The target is a DUF739 domain-containing protein, or possibly one domain of it. The site is formed by helices and adjoining loops, and mixes charged side chains with hydrophobic ones.

Target sequence: MYQYFHKLRVRFAELEMKQGEVAKRANMAESTLTARMTGRLPWNGDEIARVAKVVDIPTDQIGTFFFEDAPKEYKKKGA

The binder is an antibody Fv, starting from: VH: EVQLVESGGVLVKPGGSLKLSCAASGFTSSDFVDSWVRQTPEKRLEWVATISVFGDVTYYTDDVKGRFTVSRDNARNNLFLQMSHLRSEDTGIYYCSRKDVDDTKVFWGRGTTLTVSS VL: DIQMTQSPTSLSVSVGETVTITCRISENDKDSLAWYQQKEGKSPQLLVYAAKNLADGVPSRFSGSGSGTQYSLKINSLQSEDFGNYYCQHRRRGMDTFGGGTKVEIK

Predicted complex (target, then binder):
Amino acid sequence: MYQYFHKLRVRFAELEMKQGEVAKRANMAESTLTARMTGRLPWNGDEIARVAKVVDIPTDQIGTFFFEDAPKEYKKKGA
Amino acid sequence: EVQLVESGGVLVKPGGSLKLSCAASGFTSSDFVDSWVRQTPEKRLEWVATISVFGDVTYYTDDVKGRFTVSRDNARNNLFLQMSHLRSEDTGIYYCSRKDVDDTKVFWGRGTTLTVSS
Amino acid sequence: DIQMTQSPTSLSVSVGETVTITCRISENDKDSLAWYQQKEGKSPQLLVYAAKNLADGVPSRFSGSGSGTQYSLKINSLQSEDFGNYYCQHRRRGMDTFGGGTKVEIK
């Protein structure tokens, strides 16, 4: 079930934050964050920015956390 | 079987620089949050620095900001603490410590002694 | 920064007595508090994590309790191997704070 966003899940765990707490601090419904983490629906840039701020992801690491471990259709860069 | 071994602690003059190392062995994964903790001669434990699992974020106690840099080499299972502008209050036993992100296990090294004295 | 007050600073007790050590933190905690034991000449060892859970191999005579801003470590029927220093630790977002320590020594 954890096919996507492995590094992001590790970041939540190392900060000792449950997904519900991340969603709350990022001003997102928990169901919305779940849809992103399971790969069911894509992130938008505002959601990425809010979650990255909540879990201390530097700007130059956004690609690593949000895109390297994303569904393959999301990784297809304008091809 | 798992082991953390610190090295590099010596006598250094105030204002000096030094790099401490911590070698990890026997661990089967690298999903650990790693920290440096020092123990003063008065036996107080003082957290110094923490580095994230992937090495992308570091945290420092205010006292050492701008003077110390923590880093890790996950391929070689090493943790480092680069220290500069050392002060007498930096004197102590420096431990590396790691916490597994998936369970509650915490591991400590045996410590390396740094003395900062004229 | 989180401020932590650990008390007492020292205890002089006999084998078989019950010991209680307390740790007060300046901000409400979500059960991230840990307790460590350090024997002379050794590195610290985890006793209790998440306020209440015993680490592997820790005898059941140890127990942790508390929530919010006050936490306690209790040692029931103290044994000779339990003498040493005890520290509470709080971790928040990768940042740690240690209590000042409690020396437990033989009366």
């Amino acid at each position: 079930m954890y096919q996507y966003f492995h590094k992001l899940r590790v970041r939540f765990a190392e900060l000792e934050m449950k997904q519900g707490e991340v969603a709350k601090r990022a001003n997102m419904a928990e169901s919305t964050l779940t849809a992103r983490m399971t790969g069911r629906l894509p992130w938008n840039g505002d959601e990425i920015a809010r979650v990255a701020k909540v879990v201390d992801i530097p700007t130059d690491q956004i690609g690593t956390f949000f895109f390297e471990d994303a569904p393959k259709e999301y990784k297809k860069k304008g091809a | 079987e798992v082991q953390l071994v610190e090295s590099g602690g010596v006598l250094v003059k105030p204002g000096g620089s030094l790099k401490l190392s911590c070698a990890a062995s026997g661990f089967t994964s690298s999903d650990f949050v790693d920290s440096w903790v020092r123990q003063t001669p008065e036996k107080r434990l003082e957290w110094v620095a923490t580095i994230s699992v992937f090495g992308d974020v570091t945290y420092y106690t205010d006292d050492v900001k701008g003077r110390f840099t923590v880093s890790r080499d996950n391929a070689r299972n090493n943790l480092f603490l680069q220290m500069s502008h050392l002060r007498s209050e930096d004197t102590g036993i420096y431990y590396c410590s790691r916490k597994d992100v998936d369970d509650t296990k915490v591991f400590w090294g045996r410590g390396t002694t740094l003395t900062v004295s004229s | 920064d989180i401020q932590m007050t650990q008390s007492p600073t020292s205890l002089s007790v006999s084998v078989g007595e019950t010991v209680t050590i307390t740790c007060r933190i300046s901000e409400n905690d979500k059960d991230s508090l840990a307790w460590y034991q350090q024997k002379e000449g050794k590195s610290p060892q985890l006793l209790v994590y998440a306020a209440k859970n015993l680490a592997d191999g820790v005898p059941s005579r140890f127990s942790g309790s508390g929530s919010g801003t006050q936490y306690s470590l209790k040692i029931n029927s103290l044994q000779s191997e339990d003498f040493g220093n005890y520290y509470c630790q709080h971790r928040r977002r990768g940042m740690d704070t240690f209590g000042g320590g409690t020396k437990v020594e033989i009366k």

Binder residues are marked HC (heavy chain) or LC (light chain) and numbered sequentially along each chain; unmarked residues belong to the target. All structures and binding outcomes here come from computation, not experiment. Each trial is compared with the baseline, the best design so far.

## Trial 1: LC 91

LC Arg91, in CDR-L3, only grazes Glu16. What does LC R91I do?

Result: Predicted binding is reduced. LC Ile91 makes no consistent target contact, and LC Arg93 loses its salt bridge to Asp56 and its hydrogen bond to the Val54 backbone. The mutation may act partly by disturbing the loop.

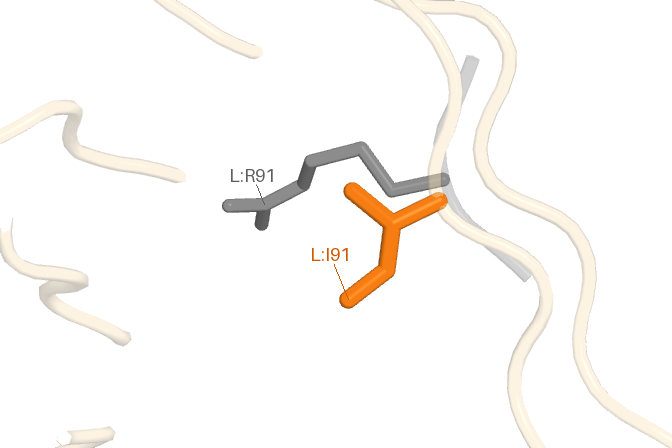
LC R91I, with the old binder overlaid on the new pose, the old side chain gray and the new orange; target residues, blue in other close-ups, are too distant to draw. Only one of the repeated predictions is pictured each time, with dashes for its possible hydrogen bonds; the discussion ignores those that don't recur across predictions.

## Trial 2: HC 31

HC Asp31, in CDR-H1, lies at the fringe of the interface, just reaching Val10. How does HC D31P fare?

Result: The mutation is computed to be favorable and enters the baseline. HC Pro31 touches Val10 just as lightly, so contacts do not explain the gain. Removing a negative charge beside a hydrophobic residue may help.

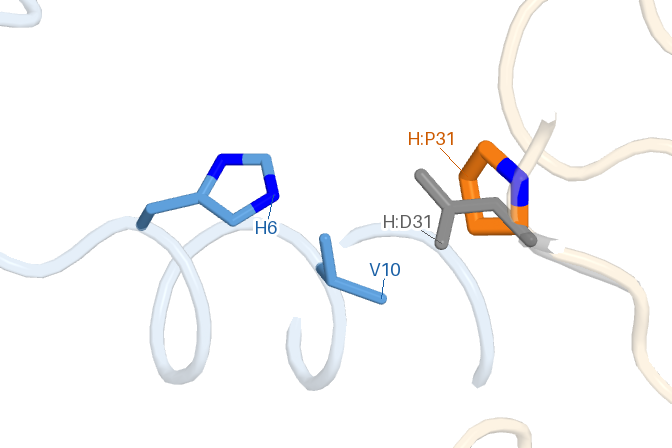
HC D31P with target His6 and Val10.

## Trial 3: HC 53

HC Val53, in CDR-H2, rests against Val10 and Glu14, and its backbone hydrogen-bonds to Glu14. What follows from HC V53G?

Result: It is predicted to destabilize the complex greatly, and no reliable binding mode emerges. Glycine removes the side chain and loosens the backbone, probably costing the loop an anchor.

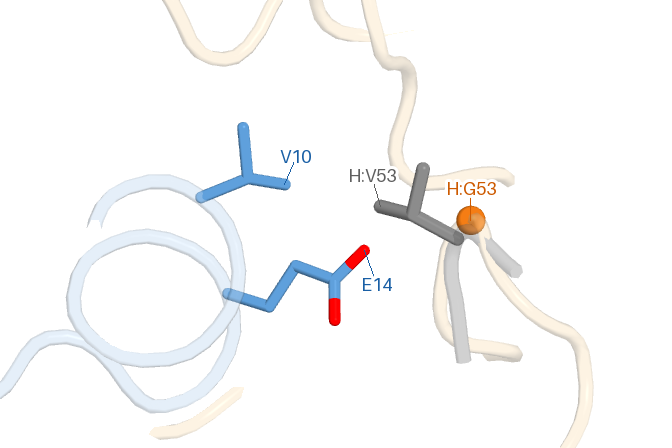
HC V53G with target Val10 and Glu14.

## Trial 4: HC 99 and LC 94

HC Lys99, in CDR-H3, forms a salt bridge with Glu16, while LC Gly94, in CDR-L3, skims Leu15. What happens with HC K99Y and LC G94D together?

Result: The variant is a far poorer predicted binder. HC Tyr99 hardly reaches Glu16 and LC Asp94 has no lasting contact, though LC Arg93 now meets Leu15. The lost salt bridge is a plausible cause, but the added acid could also contribute.

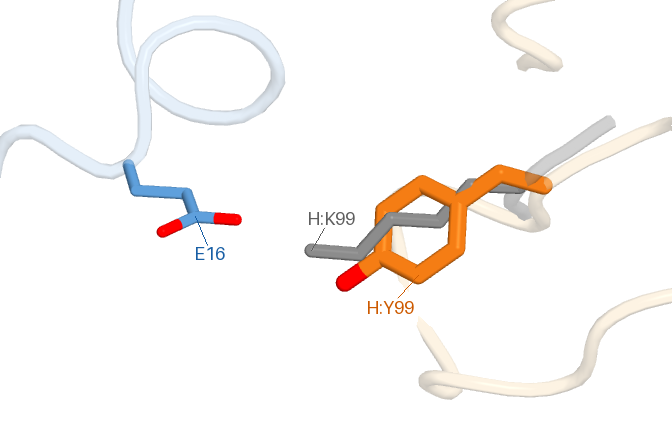
HC K99Y with target Glu16.

## Trial 5: HC 57

HC Val57, in CDR-H2, makes glancing contact with Arg11 and Asp56. What is the effect of HC V57W?

Result: It is computed to be strongly unfavorable, and the binder's placement becomes uncertain. The indole ring may be too bulky for this spot.

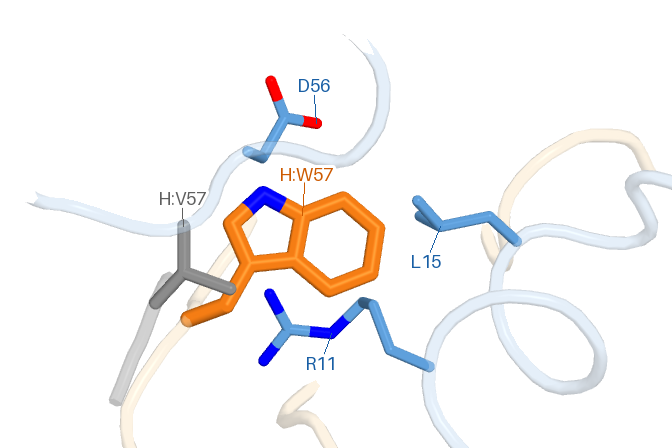
HC V57W with target Arg11, Leu15 and Asp56.

## Trial 6: HC 31 and HC 52

HC Pro31 brushes Val10, and HC Ser52, in CDR-H2, brushes Arg11 and Glu14. How do HC P31I and HC S52P perform together?

Result: The pair is predicted to be deleterious. HC Ile31 packs against Val10 and HC Pro52 against Glu14, but packing is lost between HC Val53 and Val10, HC Asp56 and Phe65, and HC Val101 and Glu14. HC Asp56 also approaches the like-charged Glu14. Proline may distort CDR-H2, although neither mutation is tested alone.

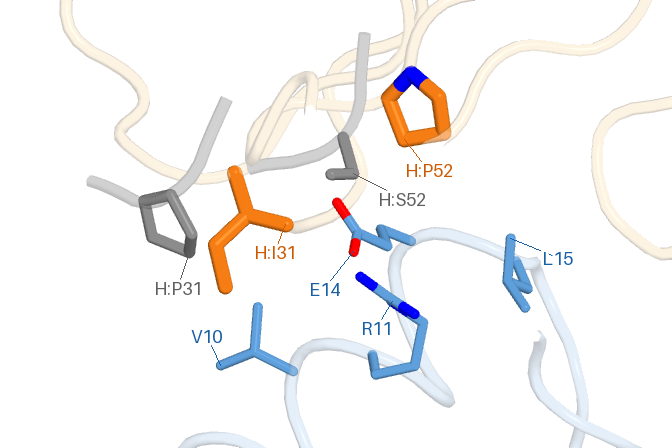
HC P31I and HC S52P with target Val10, Arg11, Glu14 and Leu15.

## Trial 7: LC 91

In the current baseline, LC Arg91 lies against Glu16. What does reversing its charge with LC R91D do?

Result: Predicted binding is reduced. LC Asp91 puts a carboxylate near that of Glu16, and the likely repulsion seems to outweigh new packing between HC Val57 and Pro58.

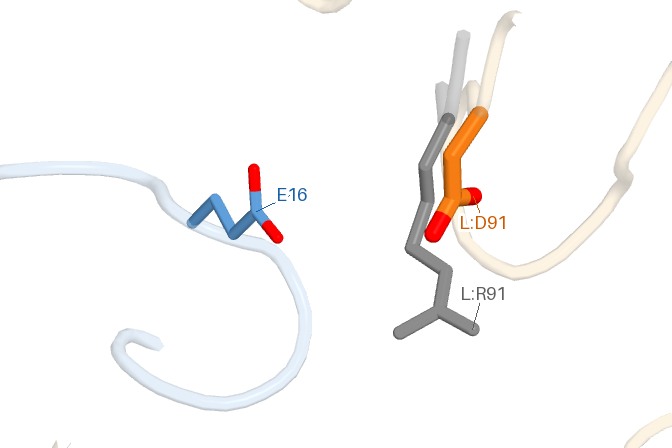
LC R91D with target Glu16.

## Trial 8: HC 31 and HC 59

HC Pro31 just reaches Val10, and HC Tyr59, in CDR-H2, hydrogen-bonds to Asp56. What comes of HC P31L with HC Y59F?

Result: The combination is predicted to destabilize the complex markedly. HC Leu31 still only grazes Val10. HC Phe59 packs against Leu15 but has no hydroxyl for Asp56, and LC Arg93 loses its hydrogen bond to the Val54 backbone. The missing hydroxyl is the likelier cause, though it is not isolated.

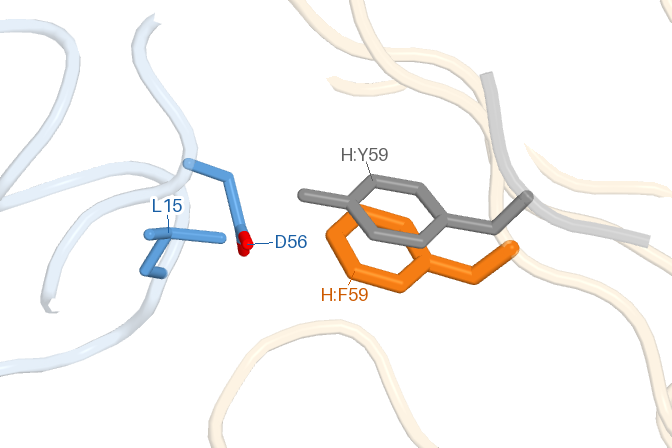
HC Y59F with target Leu15 and Asp56.

## Trial 9: LC 32

LC Ser32, in CDR-L1, makes faint contact with Glu16. What does LC S32A change?

Result: Predicted binding is essentially unchanged, and the baseline stays. LC Ala32 keeps the same faint contact, suggesting that the serine hydroxyl contributes little.

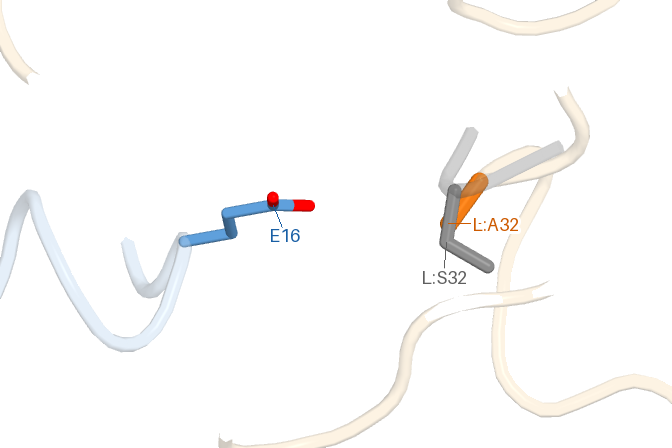
LC S32A with target Glu16.

## Trial 10: HC 31

HC Pro31 sits at the edge of Val10. How does HC P31A compare?

Result: It is predicted to be neutral and is not kept. HC Ala31 has no persistent contact, while HC Val57 settles against Asp56 and Pro58. Since alanine does about as well, the earlier gain probably owes more to removing aspartate than to proline's rigidity.

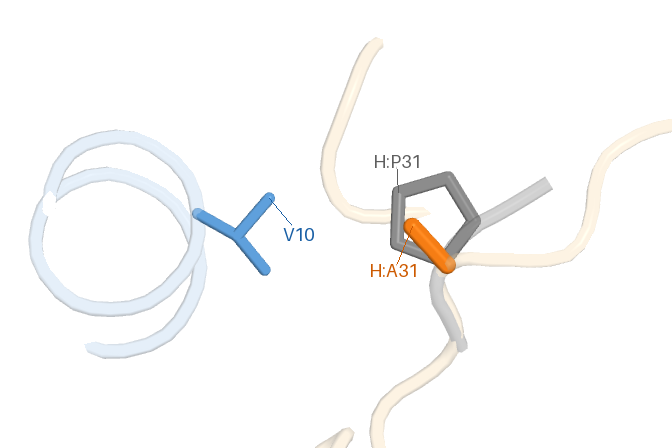
HC P31A with target Val10.

## Trial 11: LC 30 and LC 32

In CDR-L1, LC Lys30 has no regular target contact and LC Ser32 skims Glu16. What do LC K30Q and LC S32N do together?

Result: Predicted binding is improved, and both mutations join the baseline. LC Gln30 hydrogen-bonds to Glu21 and to the backbone of Glu16 and Lys18, and packs against Met17 and Glu21. LC Asn32 also hydrogen-bonds to the Glu16 backbone. Amides can both donate and accept hydrogen bonds, which may suit this target loop, but the credit belongs to the pair.

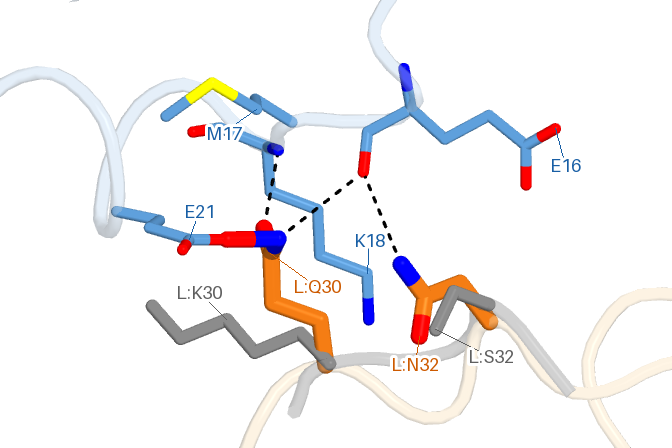
LC K30Q and LC S32N with target Glu16, Met17, Lys18 and Glu21, the old binder overlaid on the new pose.

## Trial 12: HC 31 and LC 91

HC Pro31 grazes Val10, while LC Arg91 now both packs and forms a salt bridge with Glu16. What happens with HC P31Y plus LC R91I?

Result: The pair is predicted to be neutral, so the baseline stands. HC Tyr31 packs against Val10, LC Ile91 against Glu16, and HC Asp56 against Gln61. The salt bridge goes, as do the LC Gln30 hydrogen bond to Glu21 and LC Arg93 packing with Met17. Unlike in trial 1, isoleucine stays in contact; the tyrosine or the altered CDR-L1 may compensate for the lost charge.

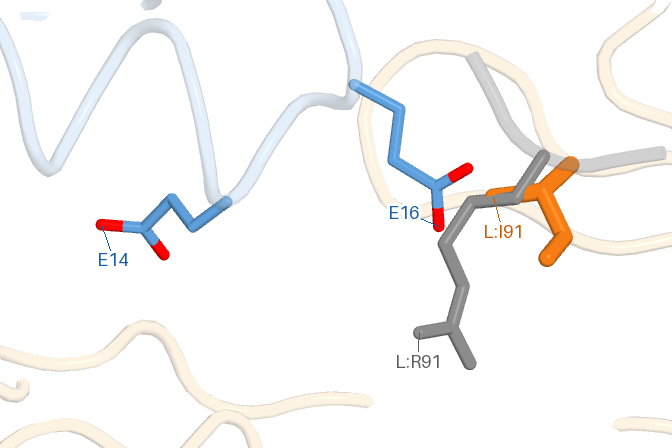
LC R91I with target Glu14 and Glu16.

## Trial 13: LC 30

LC Gln30 hydrogen-bonds to Glu21 and the Glu16 and Lys18 backbone, and rests against Met17 and Glu21. What does LC Q30Y do?

Result: Predicted binding is about the same, and glutamine is retained. LC Tyr30 keeps only the packing against Glu21, while LC Asp29 no longer sits near that like charge. The glutamine's hydrogen bonds thus appear dispensable, perhaps offset by ring packing and reduced repulsion.

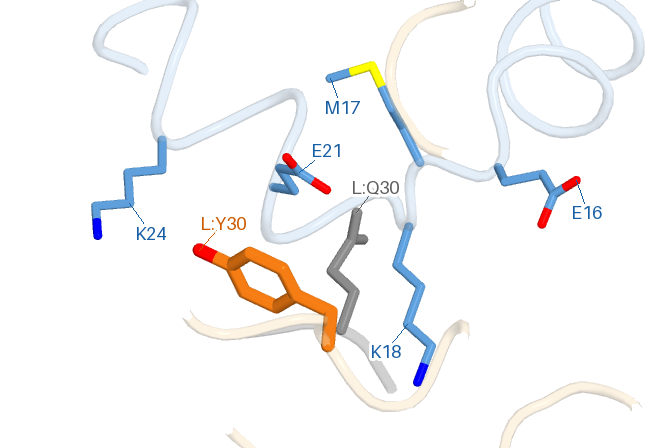
LC Q30Y with target Glu16, Met17, Lys18, Glu21 and Lys24.

## Trial 14: LC 91

LC Arg91 lies against Glu16 and pairs with its charge. How does LC R91E fare?

Result: It is computed to be highly unfavorable. LC Glu91 brings a negative charge close to Glu16. LC Gln30 lets go of Glu21 and LC Arg93 of Met17, though HC Asp56 gains Gln61. Both acids tried here lower predicted binding, which points to repulsion.

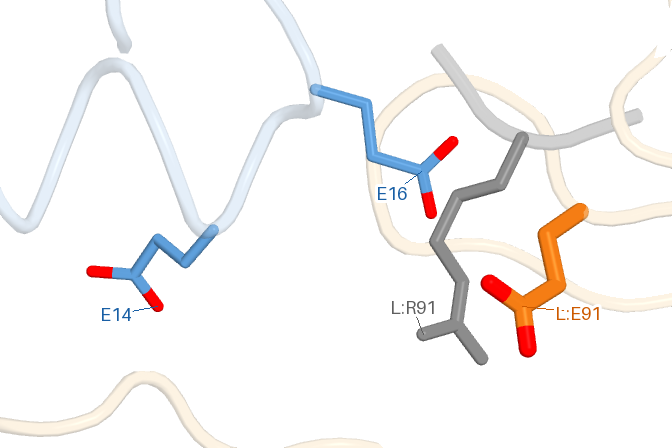
LC R91E with target Glu14 and Glu16.

## Trial 15: HC 31 and LC 92

HC Pro31 lightly touches Val10, and LC Arg92, in CDR-L3, sits near the like-charged Arg25. What follows from HC P31Y with LC R92H?

Result: Predicted binding is effectively unchanged, and neither mutation is kept. HC Tyr31 packs against His6 and Val10 and hydrogen-bonds to His6. LC His92 hydrogen-bonds to Glu21, and HC Asp56 meets Gln61. These contacts look helpful and do not explain the lack of gain.

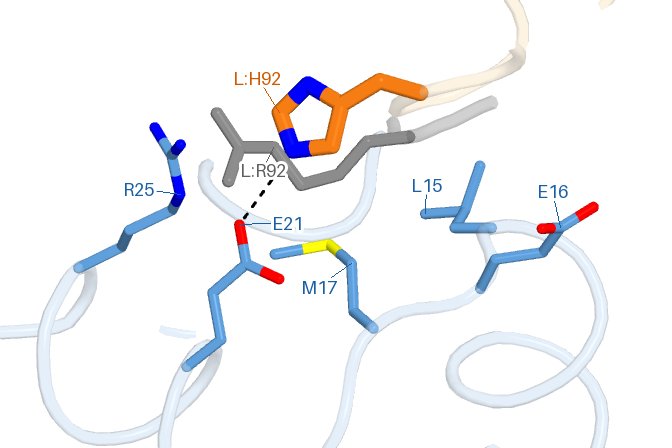
LC R92H with target Leu15, Glu16, Met17, Glu21 and Arg25.

## Trial 16: HC 59 and LC 93

HC Tyr59 packs against Leu15 and Asp56 and hydrogen-bonds to the latter. LC Arg93, in CDR-L3, lies against Met17 and the like-charged Arg25. What do HC Y59A and LC R93I do together?

Result: The variant is a much poorer predicted binder, with no dependable docking arrangement. Shortening both side chains probably removes too much contact, but their shares cannot be separated.

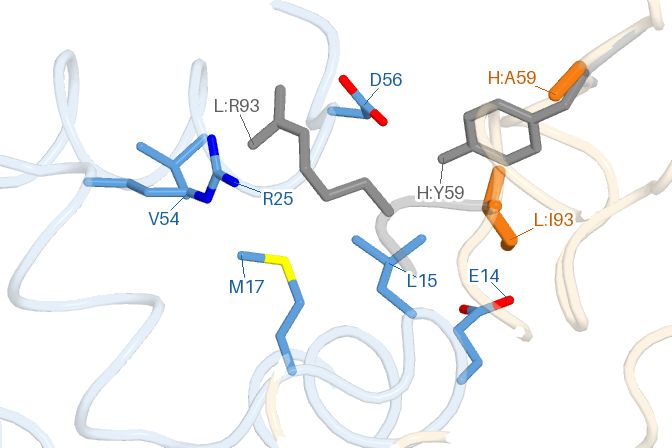
LC R93I and HC Y59A with target Glu14, Leu15, Met17, Arg25, Val54 and Asp56, the variant overlaid on the earlier design's pose.

## Trial 17: HC 59 and LC 94

HC Tyr59 contacts Leu15 and hydrogen-bonds to Asp56, while LC Gly94 brushes Leu15. How do HC Y59R and LC G94A perform?

Result: The pair is predicted to be severely deleterious. HC Arg59 forms a salt bridge with Asp56 but loses Leu15, and LC Ala94 holds no contact. LC Asp29 and LC Gln30 draw back from Glu21, and LC Arg93 from Met17. A salt bridge may not replace tyrosine's ring and hydroxyl, or CDR-L3 may need glycine's flexibility.

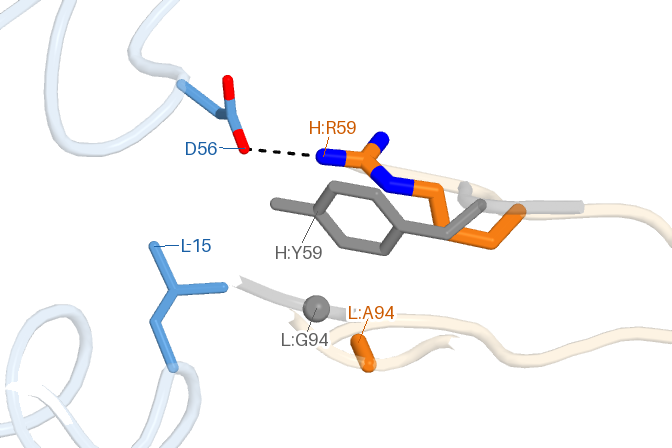
HC Y59R and LC G94A with target Leu15 and Asp56.

## Trial 18: HC 53 and HC 99

HC Val53 packs against Val10 and Glu14, with a backbone hydrogen bond to Glu14, and HC Lys99 forms a salt bridge with Glu16. What comes of HC V53A with HC K99E?

Result: Predicted binding is sharply reduced. HC Ala53 keeps the hydrogen bond but loses the packing, and HC Glu99 faces Glu16 with the same charge. Either change could hurt, and new contacts from HC Pro31 to Val10 and HC Asp56 to Gln61 do not make up the loss.

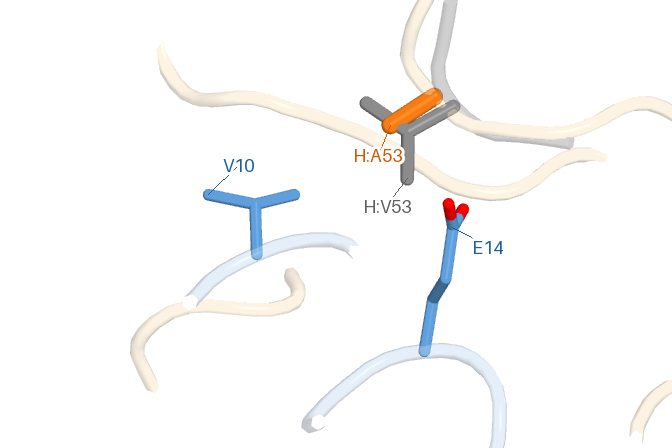
HC V53A with target Val10 and Glu14.

## What the predictions favor

The best design is the baseline from trial 11, carrying HC D31P, LC K30Q and LC S32N. It is a far better predicted binder than the start, with an interface modelled at moderate confidence.

Final sequence: VH: EVQLVESGGVLVKPGGSLKLSCAASGFTSSPFVDSWVRQTPEKRLEWVATISVFGDVTYYTDDVKGRFTVSRDNARNNLFLQMSHLRSEDTGIYYCSRKDVDDTKVFWGRGTTLTVSS VL: DIQMTQSPTSLSVSVGETVTITCRISENDQDNLAWYQQKEGKSPQLLVYAAKNLADGVPSRFSGSGSGTQYSLKINSLQSEDFGNYYCQHRRRGMDTFGGGTKVEIK

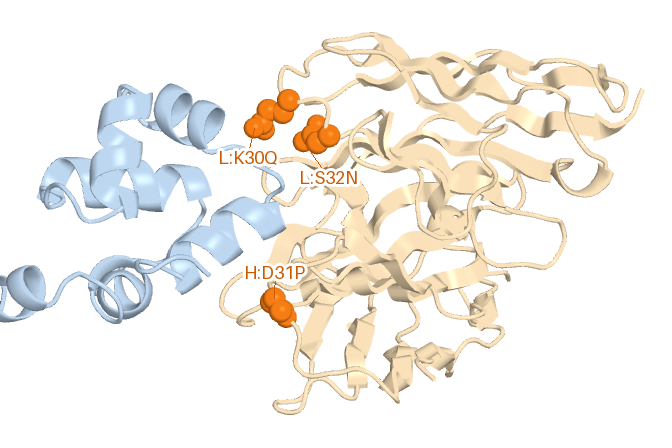
The final complex, with the target pale blue, the binder pale orange and side chains that differ from the start as orange spheres.

The predictions favor hydrophobic packing at HC Val53, against Val10 and Glu14, and positive charge around Glu16 from HC Lys99 and LC Arg91. At HC 59 they favor tyrosine, whose ring meets Leu15 while its hydroxyl reaches Asp56. The evidence for HC Lys99 and HC Tyr59 comes only from paired mutations.

Three residues that are never mutated also carry the modelled interface. HC Phe54 covers Lys7, Val10 and Phe65, HC Asp56 pairs with Arg11, and HC Val101 lies against Ala13 and Glu14. In CDR-L1, uncharged polar residues are favored together at LC 30 and LC 32, with glutamine or tyrosine serving at LC 30. HC 31 does better with proline or alanine than with aspartate.

The predictions argue against acids near Glu16, glycine at HC 53 and tryptophan at HC 57. More tentatively, they disfavor proline at HC 52 and replacing LC Arg93 or LC Gly94.